A minibinder for a response regulatory domain

A methionine lies on the helical face of our target, its flexible, sulfur-bearing side chain among nonpolar neighbours, with charged residues close by. The target is a response regulatory domain-containing protein from the Cyanobacteriota/Melainabacteria group, and the binder is a helical miniprotein of 92 residues.

Target sequence: MAKKILIIEDYPATSKMIADILELEGFEAVIEPDGITGLKKAAEEKPDLILLDIMLPGMDGLEVCTALKTDPRTKTIPIIILSVKASNEEIKAGLDCGAEDYITKPFEPLQLIEAVKKYLI

Starting binder: SDLEEEIERLLEELRRLLRERRRLEEEGDPENEEELRRLEEEIEELVERLMEVIEELRRQQARGRGYHEVFEYEDKLDWFAAIFIARREERQ

Every structure and outcome here is computed, and none is backed by experiment. Each candidate makes substitutions in the reference, the best binder so far, which at first is the starting design.

Is Trp79→Asn predicted to bind less well than the reference?

Result: Yes, less well. In binder helix 3, Trp79 lies against target Met17, Ile18, Ile21, Phe107 and Pro109. Small, polar asparagine probably covers this nonpolar patch poorly here, and no reliable pose emerges.

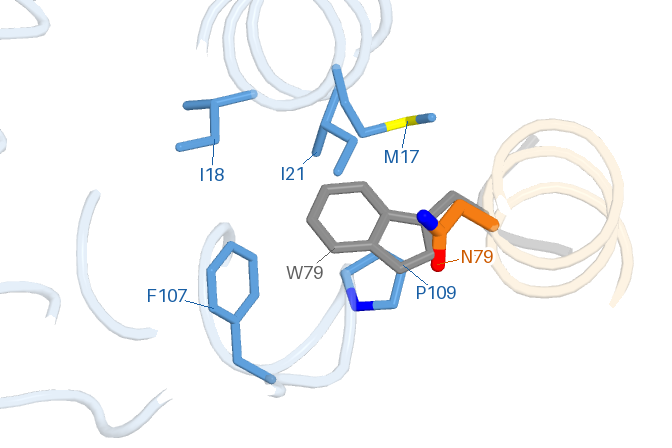
Trp79→Asn near target Met17, Ile21 and Phe107, with the old side chain gray, the new orange and target residues blue. Only one of the repeated predictions is pictured each time, with dashes for its possible hydrogen bonds; only those that persist from model to model count as bonds in the text.

Is predicted binding enhanced by Arg15→Gly/Arg22→Ser?

Result: No, greatly diminished. In binder helix 1, Arg15 forms salt bridges with target Asp20 and Glu23, while Arg22 hydrogen-bonds to the target backbone at Leu24 and Glu25. The candidate cannot be placed with confidence. Both replacements lack reach and charge, and glycine may loosen the helix.

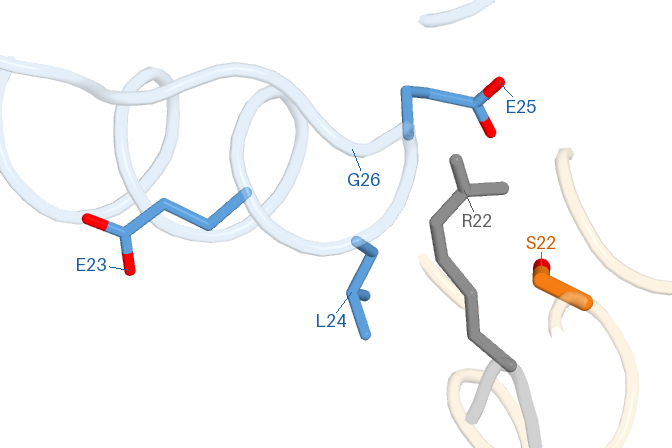
Arg22→Ser near target Leu24 and Glu25.

How does Ala82→Val stack up against the reference on modelled binding?

Result: Behind it. Ala82, in binder helix 3, only grazes target Pro109. Branched valine may crowd that spot or suit the helix less, but its pose is too uncertain to tell.

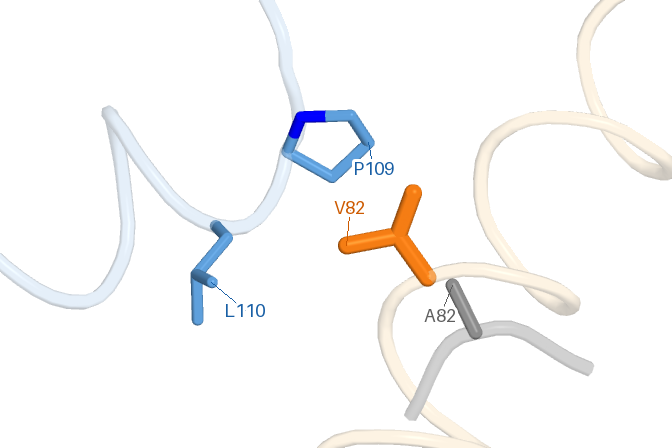
Ala82→Val beside target Pro109 and Leu110.

What is your best estimate: does Lys76→Ile/Trp79→Met strengthen, weaken or preserve binding?

Result: Weakens it greatly, by this prediction. Lys76, in binder helix 3, pairs with target Asp20, though it sits near the target's positive Lys16. Isoleucine cannot form that salt bridge, and methionine offers less surface than tryptophan. Either could explain why no dependable pose appears.

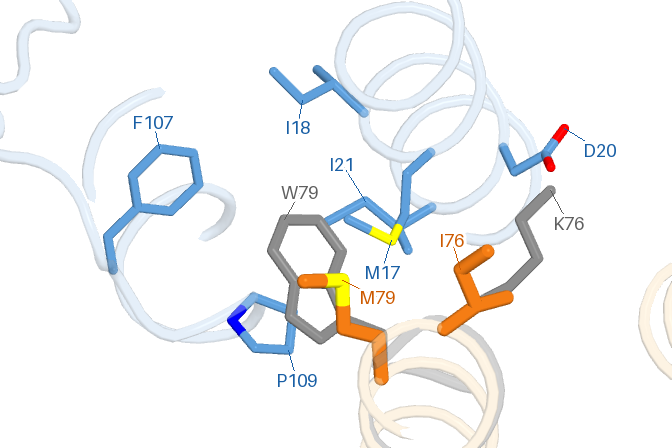
Lys76→Ile/Trp79→Met laid onto the reference pose, near target Met17, Asp20 and Ile21.

Should we consider Leu18→Phe a downgrade?

Result: Yes, a predicted downgrade. Leu18, in binder helix 1, rests against target Leu24. Phenylalanine is also nonpolar, yet the placement becomes doubtful, suggesting that size or shape matters here.

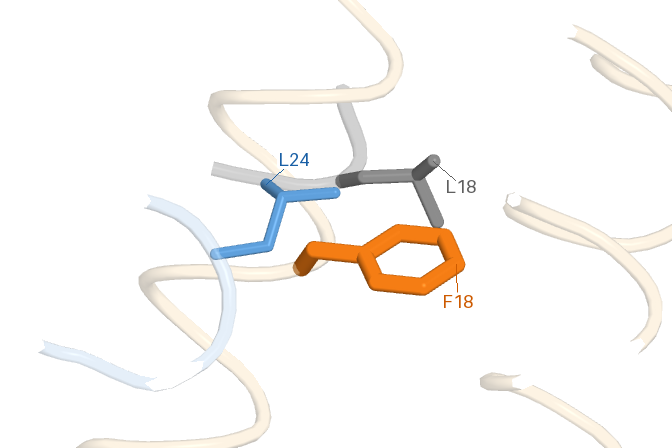
Leu18→Phe beside target Leu24.

How would you characterise the outcome of Trp79→Phe?

Result: Impaired binding, as modelled. The side chain stays aromatic, but the binder finds no convincing pose. A smaller ring may fail to span the target patch from Met17 to Pro109.

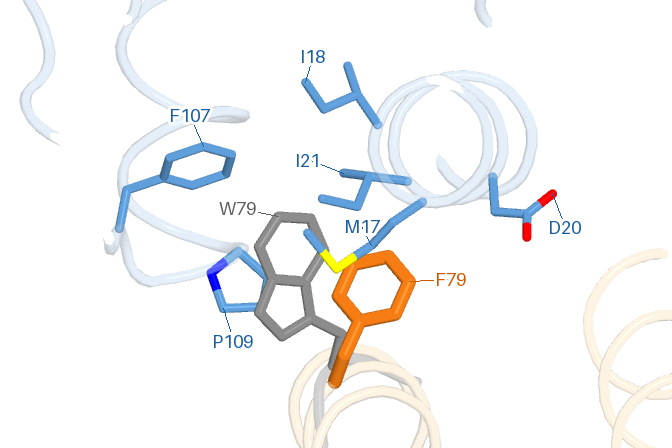
Trp79→Phe near target Met17, Ile21 and Pro109.

Is Glu72→Gln/Trp79→Tyr expected to bind less well than the reference?

Result: Yes, less well. Glu72, in binder helix 3, only brushes target Ala13, whereas Trp79 is extensively packed. The ring change is a natural suspect, but with paired substitutions and an unreliable pose we cannot assign blame.

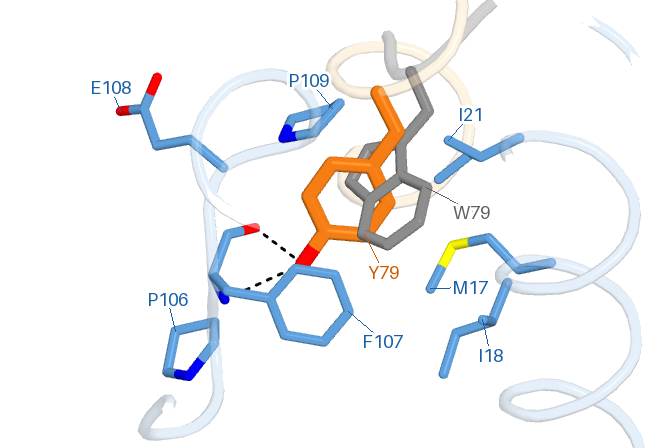
Trp79→Tyr near target Met17, Phe107 and Pro109.

Does Phe80→Ala/Ala82→Val enhance computed binding?

Result: No, it sharply diminishes it. Binder Phe80, in helix 3, lies over target Asp20 and Leu24, and the candidate has no clear placement. Since Val82 alone costs less, losing the ring probably adds to the damage.

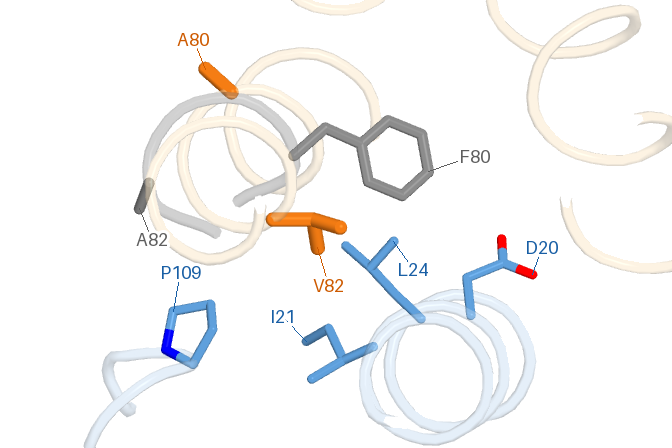
Phe80→Ala/Ala82→Val near target Asp20, Leu24 and Pro109.

Where does Lys76→Tyr stand against the reference on predicted binding?

Result: Far ahead of it. Tyrosine trades the salt bridge to target Asp20 for a hydrogen bond, packs against target Met17 and Asp20, and removes a positive charge near target Lys16. That combination plausibly suits this border between polar and nonpolar surface.

Elsewhere, binder Leu18 gains contact with target Glu23, and binder Arg21 hydrogen-bonds to the target backbone at Glu23 and Leu24. Some contacts go, including the bridge from binder Arg15 to target Glu23. This candidate becomes the reference.

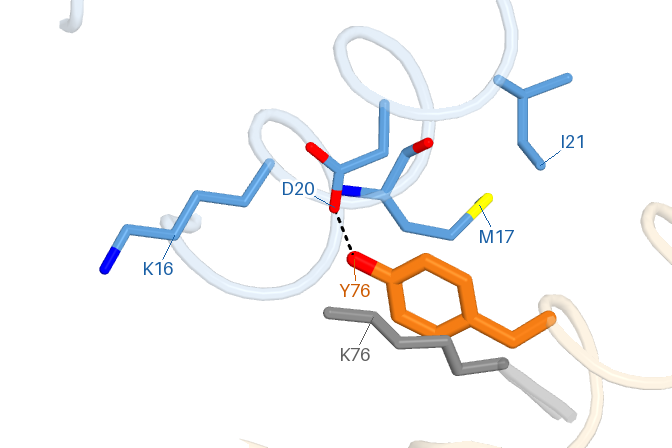
Lys76→Tyr near target Lys16, Met17 and Asp20.

Would you expect Arg15→Lys/Arg19→Phe to strengthen, weaken or preserve binding?

Result: Weaken it, by this prediction. Binder Lys15 keeps the bridge to target Asp20 but approaches target Lys16. In binder helix 1, Arg19 has no lasting contact, whereas Phe19 meets target Glu23 and Leu24. The pose shifts, however, and binder Arg21 loses its hydrogen bonds to the target backbone, which may offset the new packing.

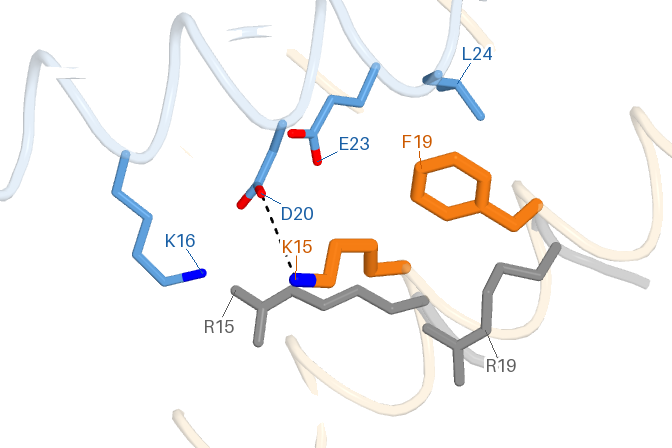
Arg15→Lys/Arg19→Phe near target Lys16, Asp20, Glu23 and Leu24, with the old binder laid onto the new pose.

Is Arg19→Phe alone a downgrade?

Result: Yes, a large predicted downgrade. The pose becomes unreliable although binder Arg19 has no steady contact to lose, so the contacts do not explain this.

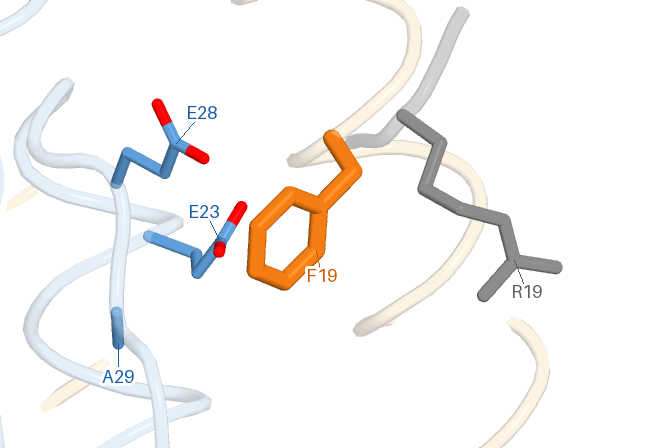
Arg19→Phe laid onto the reference pose, near target Glu23, Glu28 and Ala29.

How would you describe binding after Arg19→Phe/Ile83→Val?

Result: Severely impaired, as computed. Ile83, in binder helix 3, now touches target Ile21 and Glu25, and valine has less reach. No trustworthy pose appears, but Phe19 alone does that too, so valine's effect is unknown.

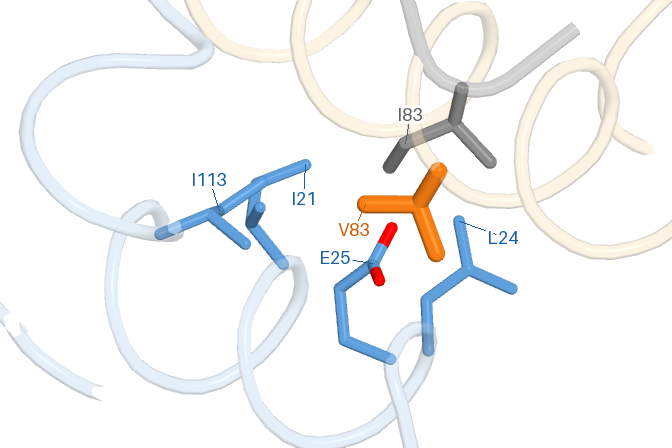
Ile83→Val laid onto the reference pose, near target Ile21, Glu25 and Ile113.

Is Tyr76→Leu predicted to bind less well than the reference?

Result: Yes, much less well. Leucine lacks both the ring that lies against target Met17 and the hydroxyl for bonding to target Asp20, and its placement is uncertain. Merely removing lysine's charge therefore seems insufficient to explain tyrosine's benefit.

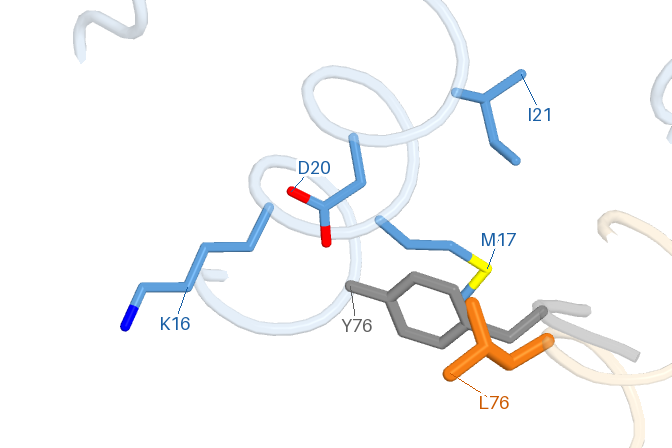
Tyr76→Leu near target Met17 and Asp20.

Is modelled binding enhanced by Arg15→Lys/Trp79→Asn?

Result: Yes, enhanced. Binder Asn79 keeps contact with target Met17, Ile21 and Pro109 but gives up Phe107, Leu112 and Ile113. Binder Lys15 retains the bridge to target Asp20, despite nearby target Lys16. The pose shifts: binder Glu72, Phe80 and Ile83 gain packing against target Ala13, Asp20 and Pro109 respectively, while binder Arg21 loses its bonds to the target backbone.

Asn79 hurts in the starting design, so context seems to matter, perhaps because Tyr76 now anchors the helix. Neither substitution is tested alone on this reference, and both are carried forward.

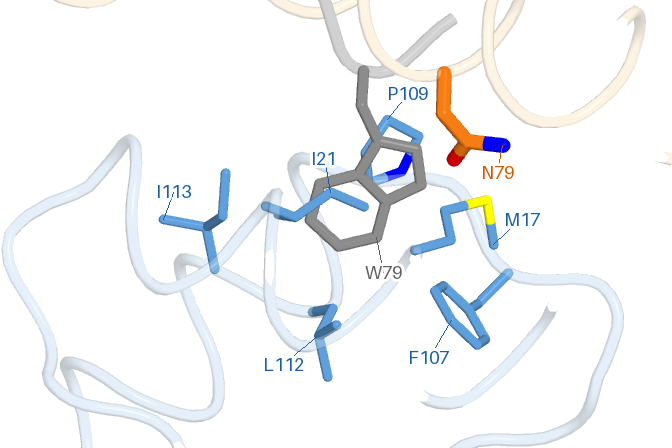
Trp79→Asn near target Met17, Ile21, Pro109 and Ile113.

How does Arg19→Phe compare with this new reference on computed binding?

Result: Roughly level. Binder Arg19 only skims target Leu24, while Phe19 settles against target Glu23 and Leu24, and binder Asp75 gains contact with target Met17. The extra contact brings no clear advantage, so the reference stays.

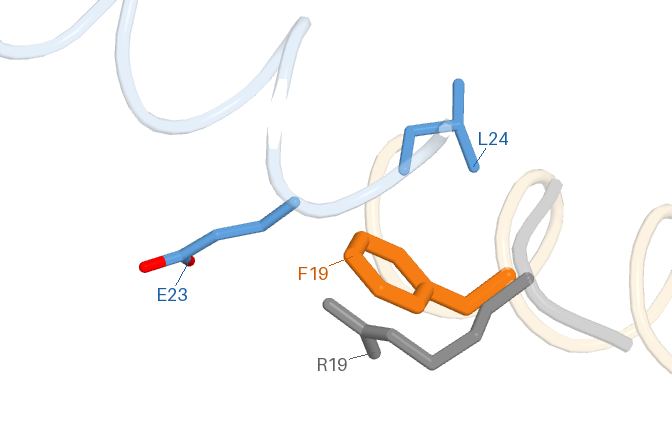
Arg19→Phe beside target Glu23 and Leu24.

By your estimate, does Ala86→Arg strengthen, weaken or preserve binding?

Result: Weakens it greatly, in the prediction. At this position in binder helix 3, both residues touch target Leu110, so the contacts alone give no reason. A long, charged side chain may be costly against that nonpolar surface.

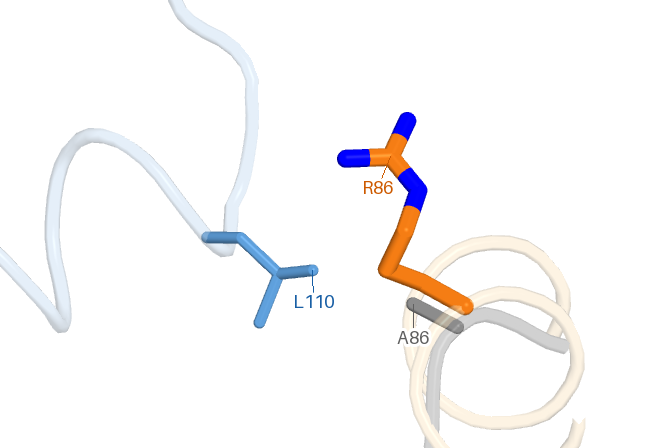
Ala86→Arg beside target Leu110.

Should Asp2→Ala/Arg87→Tyr count as a downgrade?

Result: Yes, a steep one, as modelled. Asp2, in binder helix 1, makes no consistent contact, while Arg87, in helix 3, bridges to target Glu25 near target Lys117. Losing that bridge is the likelier cause of the now doubtful pose, though it is not tested separately.

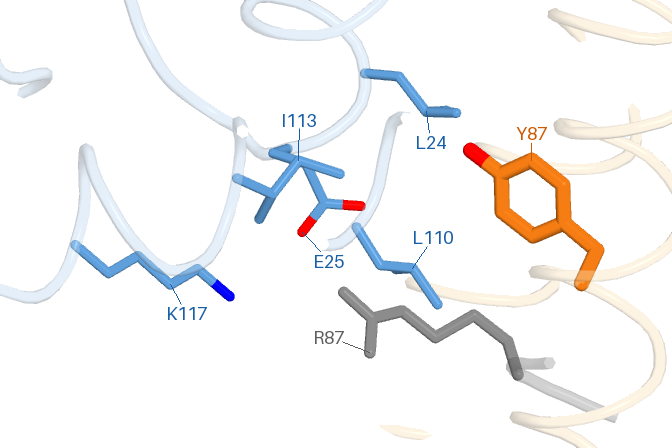
Arg87→Tyr laid onto the reference pose, near target Glu25 and Lys117.

How would you characterise the outcome of Glu72→Arg/Phe80→Leu?

Result: Greatly impaired predicted binding. Binder Glu72 hydrogen-bonds to target Tyr11 and packs against it and Ala13, whereas arginine merely grazes them. Binder Phe80 covers target Asp20, Ile21 and Leu24, whereas leucine only just reaches Leu24. Either loss could be responsible.

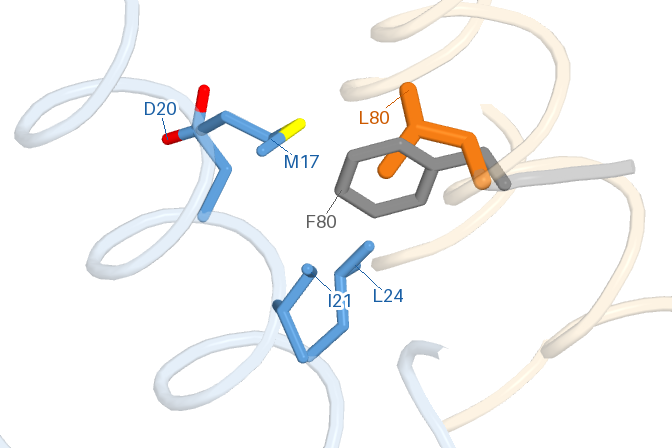
Phe80→Leu near target Asp20, Ile21 and Leu24.

Is Leu18→Glu expected to bind less well than the reference?

Result: Yes, far less well. A nonpolar partner for target Leu24 gives way to a negative charge near an acidic stretch of the target. Lost packing and repulsion may explain the lack of a credible pose.

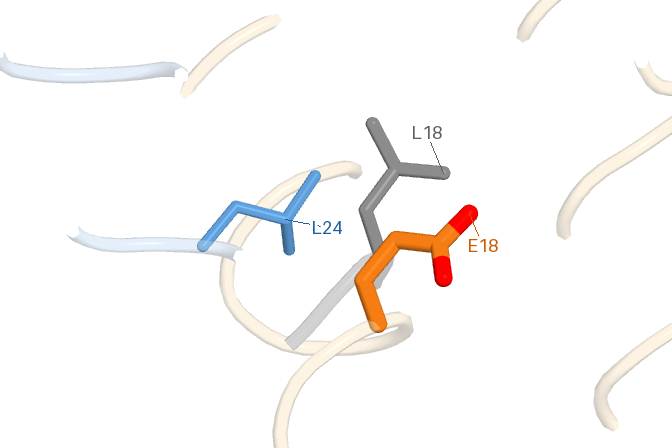
Leu18→Glu laid onto the reference pose, beside target Leu24.

The best design overall carries Arg15→Lys/Lys76→Tyr/Trp79→Asn. It has a confidently modelled interface and is predicted to bind far better than the start.

Final binder: SDLEEEIERLLEELKRLLRERRRLEEEGDPENEEELRRLEEEIEELVERLMEVIEELRRQQARGRGYHEVFEYEDYLDNFAAIFIARREERQ

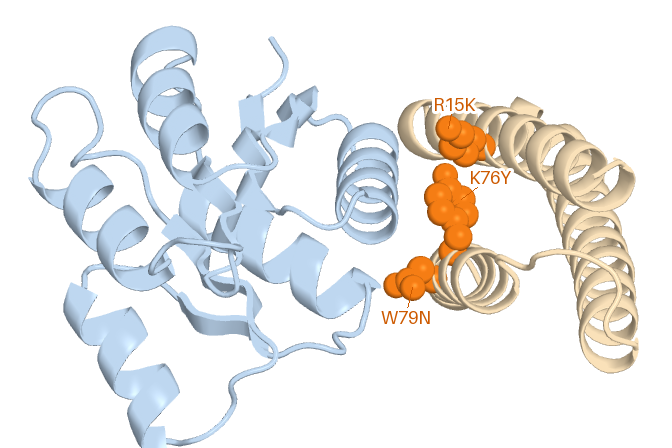
The final complex, with the target pale blue, the binder pale orange and the side chains that differ from the start as orange spheres.

What, then, does this target want? The predictions most clearly favor tyrosine at binder position 76, packing against target Met17 and hydrogen-bonding to target Asp20. They favor nonpolar binder residues over the nonpolar face: Leu18 and Phe80 against target Leu24, Ile83 against target Ile21, Pro109 and Ile113, and small Ala86 against target Leu110. Around these, positive binder residues at 15, 22 and 87 meet target Asp20 and Glu25, and binder Glu72 bonds to target Tyr11, although these positions, like 80 and 83, are changed only in pairs. Binder position 79 depends on context, with tryptophan preferred at the start and asparagine accommodated alongside Tyr76 and Lys15.

In the binder, the predictions argue against phenylalanine or glutamate at 18, leucine at 76, valine at 82 and arginine at 86. Phenylalanine at 19 is at best neutral, even where it adds contact.